The target is a toxin from Lactobacillaceae.

Its sequence: MPHYQLTQQSRFKKHLKQLLQAGRFTQNDFEQVTNYLKTGDPLPEKYDDHVIKSRKPDRALFIKGSWLLIYRVEDLTVRLLDVGRHGDI

The starting minibinder: MRSKDDILDEFFDRVFAELSEEKTFAAFGRMLDYMAERGVKPALIAEFKAEAAGGDPYVQMRGIRVVARSMTDEQFEEFLRFALELFEEYRQ

The predicted pose of the binder on its target:
């Protein structure tokens, strides 16, 4: 039962589509992460979920490899802001 | 008082700025080995090393950040000394 609604910004949608088409990670890789975000269950350590110090309260985690997901929690909504390679965003 | 994440991120910035990708990958690999040899989350380190097998030092960096959070302050200080000595070794 999800505790949070997920929303995707236009920039996020565009970049996600590009990364999936390029095979940087799979739809399953992405959905495993978003399932944690929807339920509010603690993210496994491997995702390195953390607050972005220069962009508080924005948070980052790694979906897979070096591919970073940027998001923000506001009330019962998780806003997916961007996705890209660490170092580019 | 600076967090482990802050200290490590500064170190990583220096390494990426001053070492080739090949030397960075070698150095980060030895840092992961150092932690595993001391019993710090060795199973998790093995997972990161497997994921990094393609040669991506950012995967190793993620692993170092994650695993270091499990260290005591004393372990982290010793680890940081090792990392700094290693960085000097690879800069030559």
């Amino acid at each position: 039962m999800p505790h949070y609604q997920l929303t995707q910004q236009s920039r996020f949608k565009k970049h996600l589509k590009q990364l999936l088409q390029a095979g940087r990670f799979t739809q399953n890789d992405f959905e495993q992460v978003t399932n944690y975000l929807k339920t509010g269950d603690p993210l496994p350590e491997k995702y390195d979920d953390h607050v972005i110090k220069s962009r508080k309260p924005d948070r980052a985690l790694f979906i897979k490899g070096s591919w970073l997901l940027i998001y923000r929690v506001e009330d019962l909504t998780v806003r997916l802001l961007d996705v890209g390679r660490h170092g580019d965003i | 008082m600076r967090s482990k994440d802050d200290i490590l991120d500064e170190f990583f910035d220096r390494v990426f700025a001053e070492l080739s990708e090949e030397k960075t990958f070698a150095a980060f690999g030895r840092m992961l080995d150092y932690m595993a040899e001391r019993g710090v989350k060795p199973a998790l380190i093995a997972e990161f090393k497997a994921e990094a097998a393609g040669g991506d030092p950012y995967v190793q960096m993620r692993g170092i950040r994650v695993v270091a959070r499990s260290m005591t302050d004393e372990q982290f200080e010793e680890f940081l000394r090792f990392a700094l000595e290693l960085f000097e070794e690879y800069r030559q």

Every structure and binding effect here is a computed prediction, with no measurement behind it.

## Step 1: Glu51 and Met61

Let's begin with two binder mutations, Glu51 to His and Met61 to Ile. Glu51, in helix 3, hydrogen bonds to the backbone of the target's Gly65, while Met61, in helix 4, rests against the target's His86.

The pair ranks far worse than the starting design, which remains our baseline. No reliable bound arrangement emerges. Losing the hydrogen bond may matter, as may putting a branched isoleucine in a helix, but we can't separate the two.

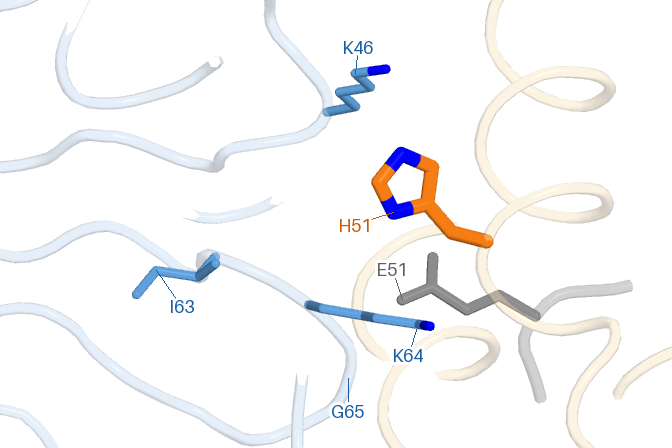
Glu51 to His near target Lys46, Lys64 and Gly65, with the old side chain in gray, the new one in orange and the target's residues in blue. Each close-up shows one of several predicted models, with close polar atoms joined by dashes; the description keeps to bonds found in a majority of the models.

## Step 2: Asp6 and Tyr58

Now take Asp6 to Ile and Tyr58 to Phe. Asp6, in helix 1, forms a salt bridge with target Lys53. Tyr58, in helix 4, lies against target Ser66 and His86.

This variant ranks lower, and its placement on the target is uncertain. Phenylalanine keeps the ring, whereas isoleucine can't form a salt bridge, so Asp6 is a plausible suspect, though the missing hydroxyl could also contribute.

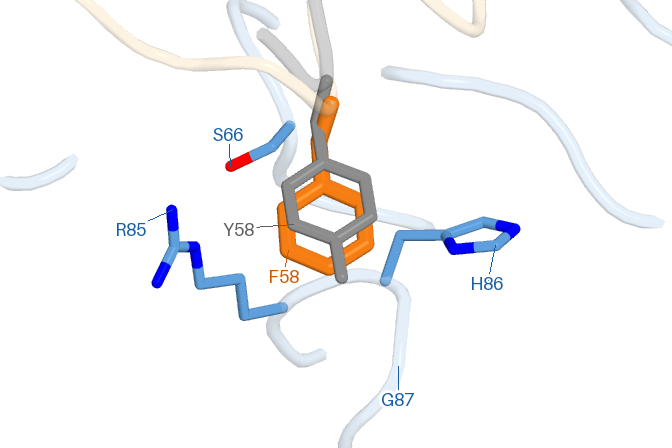
Tyr58 to Phe, beside target Ser66, Arg85 and His86.

## Step 3: Lys41 and Arg69

Here the mutations are Lys41 to Glu, in a loop, and Arg69 to Gly, in helix 4. The original residues form salt bridges with the target's Glu45 and Asp48, respectively.

Predicted affinity decreases sharply, and the binder finds no convincing position. The likely trouble is that we remove positive charges facing an acidic patch and add a negative one. Glycine may also loosen the helix.

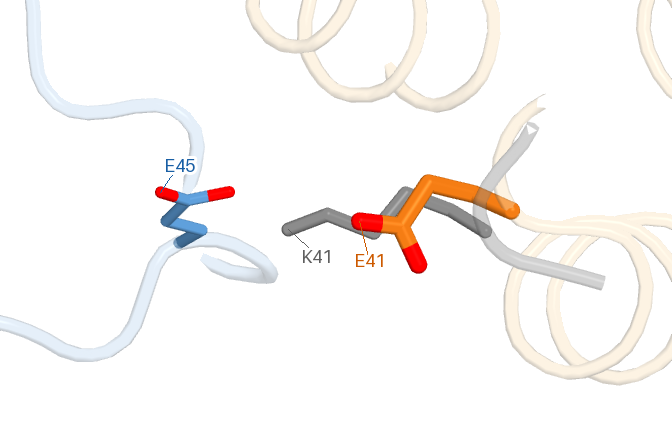
Lys41 to Glu, with target Glu45.

## Step 4: Tyr58

Consider a single mutation, Tyr58 to Asp, replacing the ring that leans on the target's Ser66 and His86.

It is predicted to be very damaging, leaving no dependable picture of the complex. You might expect aspartate to pair with the target's nearby Arg85, but this spot seems to need nonpolar surface that a short, charged side chain can't supply.

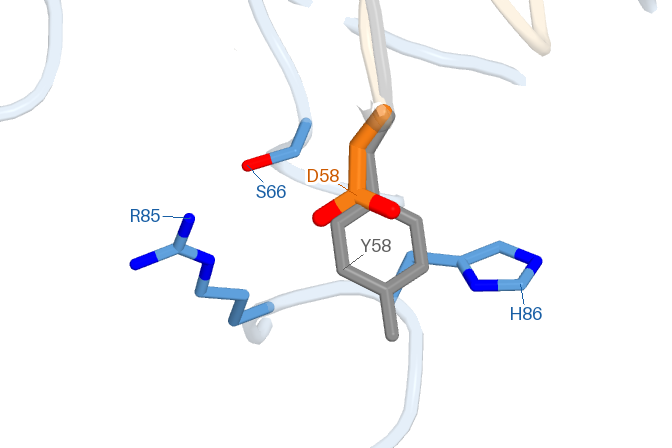
Tyr58 to Asp, overlaid on the earlier design's pose, with target Ser66, Arg85 and His86.

## Step 5: Tyr58 again

Stay with that tyrosine and its target partners, Ser66 and His86, and try Tyr58 to Leu.

The design ranks better and becomes the baseline. Leu58 keeps both contacts and also touches the target's Arg85. So an aromatic ring isn't required. Leucine probably fits this surface more snugly, while offering the hydrophobic bulk that aspartate lacks.

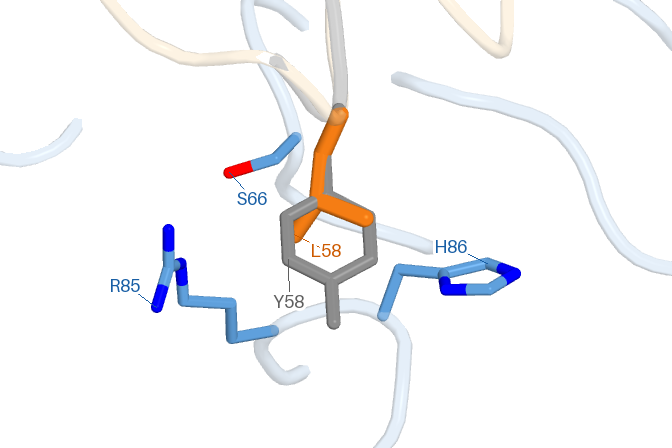
Tyr58 to Leu, among target Ser66, Arg85 and His86.

## Step 6: Glu51 and Arg69

Next come Glu51 to Arg and Arg69 to Tyr. Recall that Glu51 bonds to the backbone of target Gly65, and Arg69 pairs with target Asp48.

The result ranks much lower, with no well-defined binding mode. Arginine can't accept a hydrogen bond as glutamate does, and tyrosine offers Asp48 no opposite charge. Either loss could be responsible.

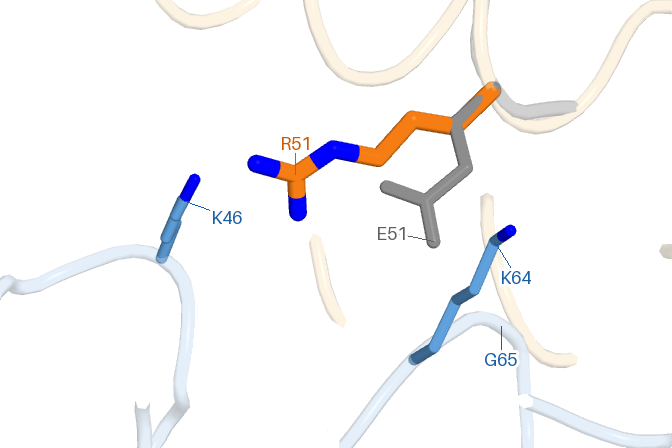
Glu51 to Arg, placed on the earlier design's pose, near target Lys46, Lys64 and Gly65.

## Step 7: Leu44 and Arg62

What about Leu44 to Arg with Arg62 to Met? Leu44, in helix 3, only grazes target Glu45. Arg62, in helix 4, hydrogen bonds to the target backbone at Lys46 and Gly65, and lies against target Asp48 and Phe62.

Together they are predicted to be strongly damaging, and the new contacts can't be trusted. Methionine can't donate those hydrogen bonds, which may explain it, although the added arginine could share the blame.

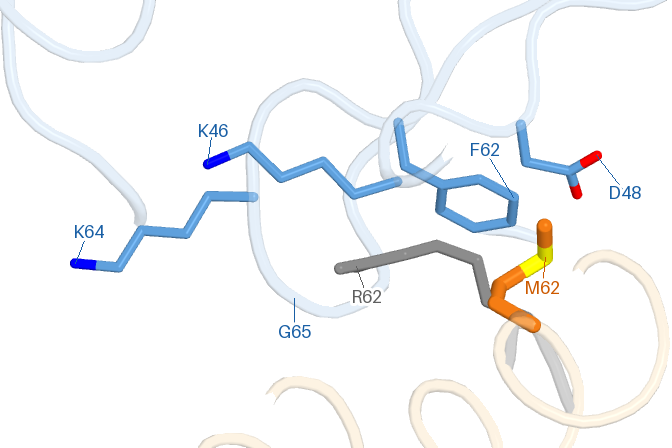
Arg62 to Met, superimposed on the earlier design's pose, with target Lys46, Asp48, Phe62 and Gly65.

## Step 8: Met61 and Leu80

This step combines Met61 to Arg and Leu80 to Phe. Met61 touches target His86, while Leu80, in helix 5, has no lasting contact with the target.

Predicted affinity increases, and we carry both mutations forward. Arg61 still rests on His86, Phe80 stays off the interface, and the binder's Glu51 now nestles against target Gly65. Arginine may suit the histidine ring, or phenylalanine may adjust the binder's own packing. Neither is tested alone.

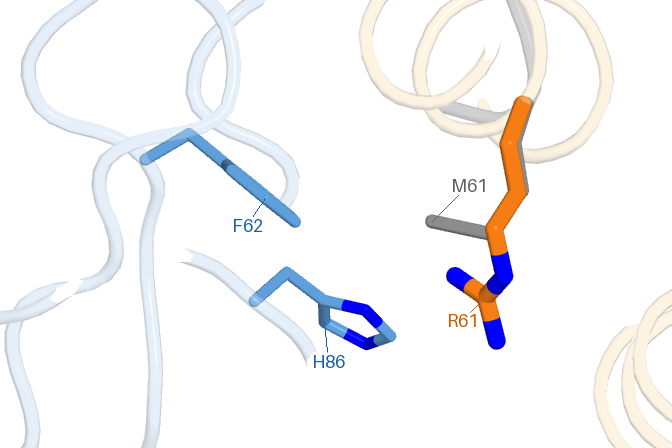
Met61 to Arg, next to target Phe62 and His86.

## Step 9: Gly55 and Pro57

We turn to Gly55 to Gln, in a loop, and Pro57 to Ile, at the start of helix 4. Neither original residue consistently touches the target.

The variant ranks far worse. The new residues make no steady contact either, but others lose theirs: Leu44 with target Glu45, Glu51 its packing against target Gly65, and Asp56 its hydrogen bond to target Ser66. Glycine and proline often shape turns, so this pair probably helps position the residues that do bind.

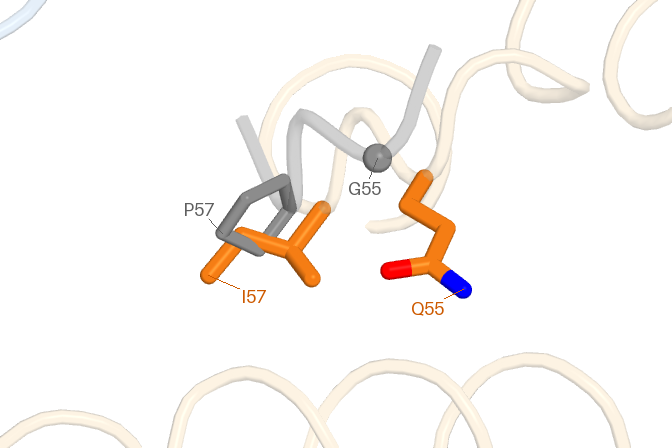
Gly55 to Gln and Pro57 to Ile, with no target residue near enough to draw.

## Step 10: Thr24 and Arg61

Now we have Thr24 to Val and Arg61 to Glu. Thr24, in helix 2, has no regular target partner, and Arg61 sits against target His86.

We see a large decrease in predicted affinity, and the binder's placement becomes unclear. A negative charge may be unwelcome beside His86, though an effect of Val24 on the fold can't be excluded.

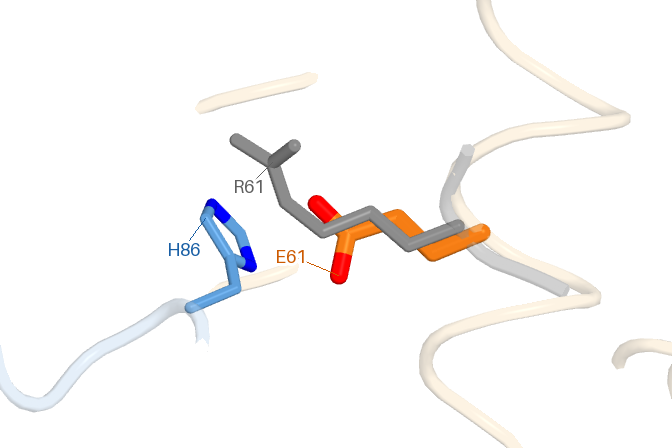
Arg61 to Glu, with target His86.

## Step 11: Asp56 and Val66

Take Asp56 to Gln and Val66 to Tyr. From its loop, Asp56 hydrogen bonds to target Ser66 and forms a salt bridge with target Arg85. The binder's Val66, in helix 4, fits against target Glu45 and Asp48.

This design ranks much worse and yields no credible complex. Glutamine gives up the charge that pairs with Arg85, and tyrosine may be too large for valine's space.

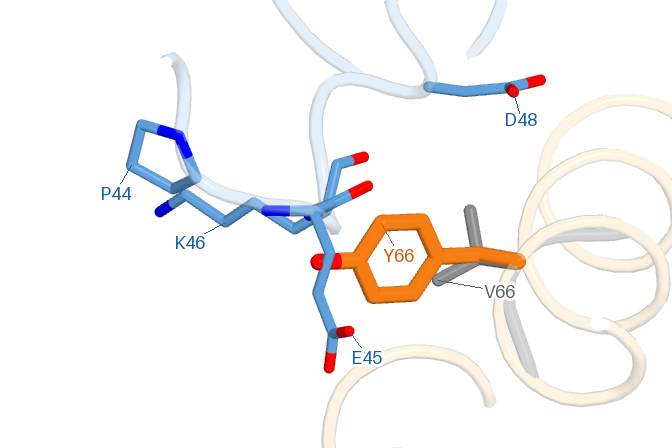
Val66 to Tyr, laid over the earlier design's pose, near target Glu45, Lys46 and Asp48.

## Step 12: Glu51

Here is Glu51 to Trp on its own. In the baseline, the glutamate both touches target Gly65 and hydrogen bonds to its backbone.

The mutation is predicted to be severely damaging, with no settled position for the binder. This time we can attribute the effect to position 51. Histidine, arginine and tryptophan all add bulk and remove the carboxylate, suggesting that this stretch of target backbone prefers a slim, acidic partner.

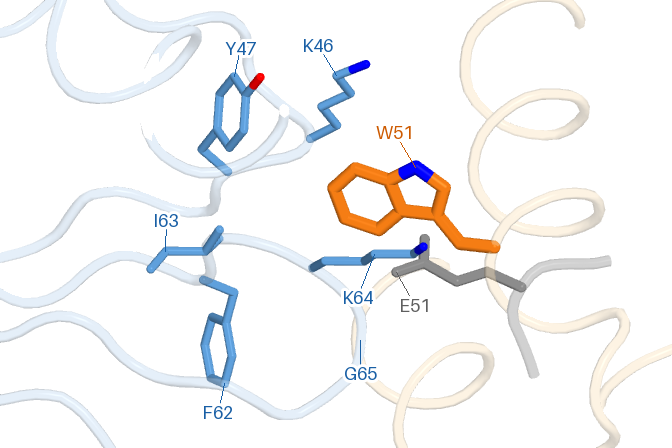
Glu51 to Trp, among target residues including Lys46, Lys64 and Gly65.

## Step 13: Lys41 and Arg62

Suppose we make Lys41 to Arg and Arg62 to Lys. Lys41 pairs with target Glu45. Arg62 bonds to the target backbone at Lys46 and Gly65, and contacts target Asp48 and Phe62.

The exchange is predicted to be advantageous, so both mutations join the baseline. Arg41 keeps the salt bridge. Lys62 retains Phe62 and the Gly65 bond but lets go of Lys46 and Asp48, while the binder's Arg61 gains a hydrogen bond to target His86. Perhaps preserving both charges lets the interface resettle favorably, but neither mutation can claim the credit alone.

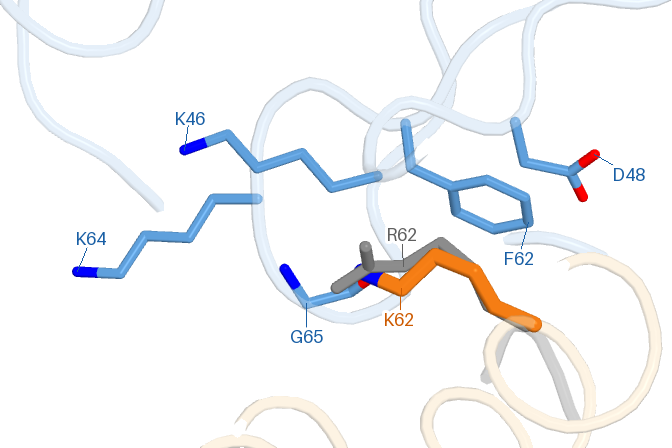
Arg62 to Lys, with target Lys46, Asp48, Phe62 and Gly65.

## Step 14: Leu44 and Lys62

Our next mutations are Leu44 to His and Lys62 to Trp. Leu44 just brushes target Glu45, while Lys62 lies along target Phe62 and bonds to the backbone of target Gly65.

The pair ranks far lower, and how it would dock is unresolved. Like methionine earlier, tryptophan removes the positive charge at 62, and its ring may crowd the site. Both variants also change Leu44, so that reading is tentative.

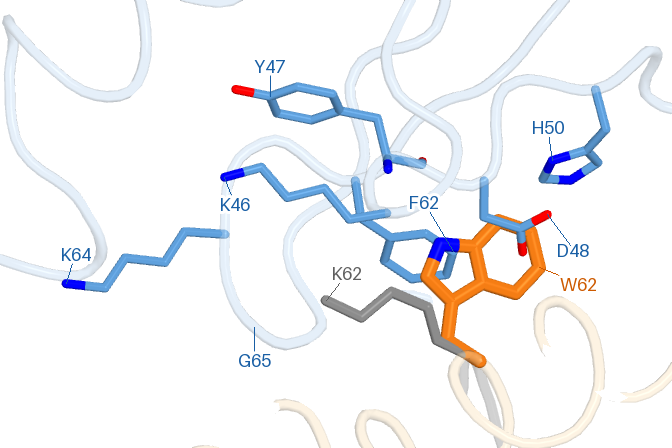
Lys62 to Trp, set onto the earlier design's pose, near target Lys46, Asp48, Phe62 and Gly65.

## Step 15: Leu44 and Arg61

Now consider Leu44 to Tyr with Arg61 to His. The leucine hardly reaches target Glu45, and the arginine both leans on and hydrogen bonds to target His86.

Predicted affinity decreases steeply. Yet Tyr44 gains a hydrogen bond to the backbone of target Lys46, and His61 keeps both interactions with His86 while also touching target Phe62. The contacts don't explain this result, a reminder that extra contacts needn't make a better design.

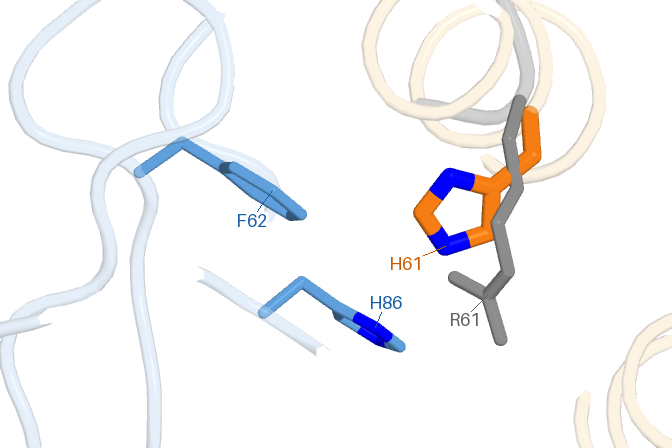
Arg61 to His, beside target Phe62 and His86.

## Step 16: Arg41 and Arg61

Here we make Arg41 to Met and Arg61 to Asn. The first arginine forms a salt bridge with target Glu45, and the second holds target His86 through packing and a hydrogen bond.

Against the baseline, this ranks far worse, without a reliable bound structure. Methionine can't maintain the salt bridge, and asparagine may be too short to reach His86.

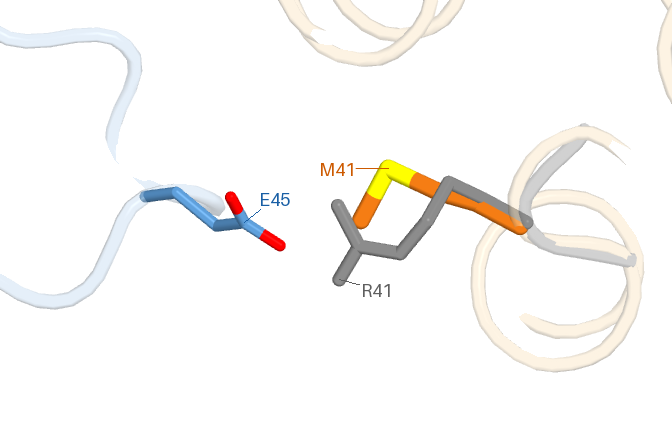
Arg41 to Met, overlaid on the earlier design's pose, with target Glu45.

## Step 17: Phe48 and Val66

Let's try Phe48 to Tyr and Val66 to Tyr. The binder's Phe48, in helix 3, rests on target Lys46, and Val66 meets target Glu45 and Asp48.

The combination is predicted to be highly damaging, and no clear docking arrangement appears. Both variants carrying Tyr66 fare badly, which points toward crowding there, although each includes another mutation.

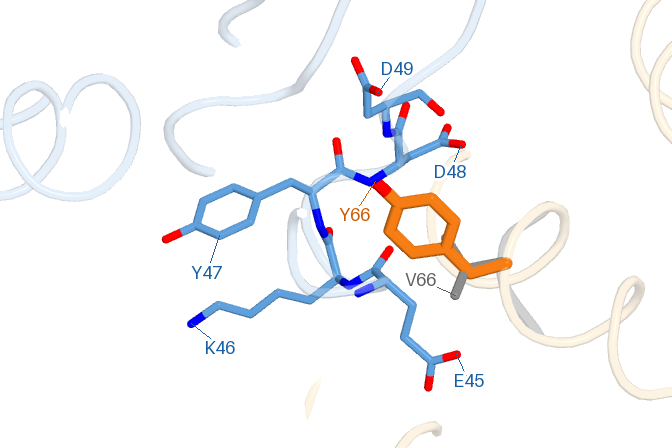
Val66 to Tyr, placed on the earlier design's pose, near target Glu45, Lys46 and Asp48.

## What the target wants

The best design is the one from step 13: MRSKDDILDEFFDRVFAELSEEKTFAAFGRMLDYMAERGVRPALIAEFKAEAAGGDPLVQRKGIRVVARSMTDEQFEEFFRFALELFEEYRQ

It carries Lys41 to Arg, Tyr58 to Leu, Met61 to Arg, Arg62 to Lys and Leu80 to Phe. It ranks far better than the start, and its interface is predicted with confidence.

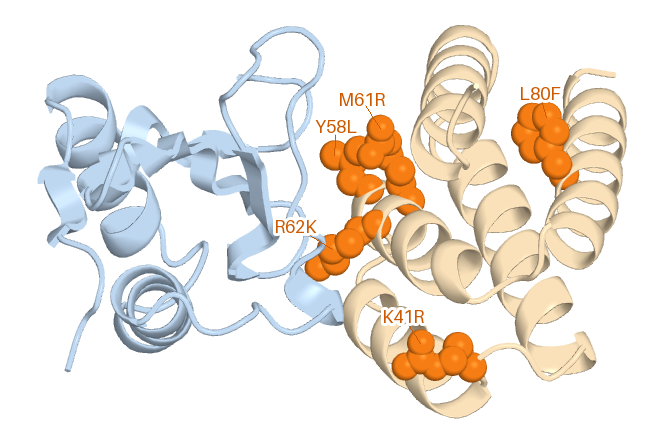
The whole final complex, with the target pale blue, the binder pale orange and the side chains that differ from the start as orange spheres.

So what do the predictions favor? First, complementary charges: the binder's Arg41 facing target Glu45, Arg65 and Arg69 facing target Asp48, Asp6 facing target Lys53, and Asp56 facing target Arg85. They also favor hydrogen bonds to the target backbone at Gly65, from glutamate at 51 and a flexible, positive side chain at 62.

Helix 4 carries much of the interface. The clearest preference there is leucine at 58, against target Ser66, Arg85 and His86, since it is the only improvement tested alone. Arg61 also engages His86, while Val59, Val66 and helix 3's Phe48 supply nonpolar packing.

The predictions argue against aspartate at 58 and tryptophan at 51. With less certainty, because those mutations come in pairs, they discourage removing salt bridges, putting large rings at 62 or 66, and replacing Leu44 or Arg61. And they favor keeping Gly55 and Pro57, which seem to support the interface without steadily touching the target.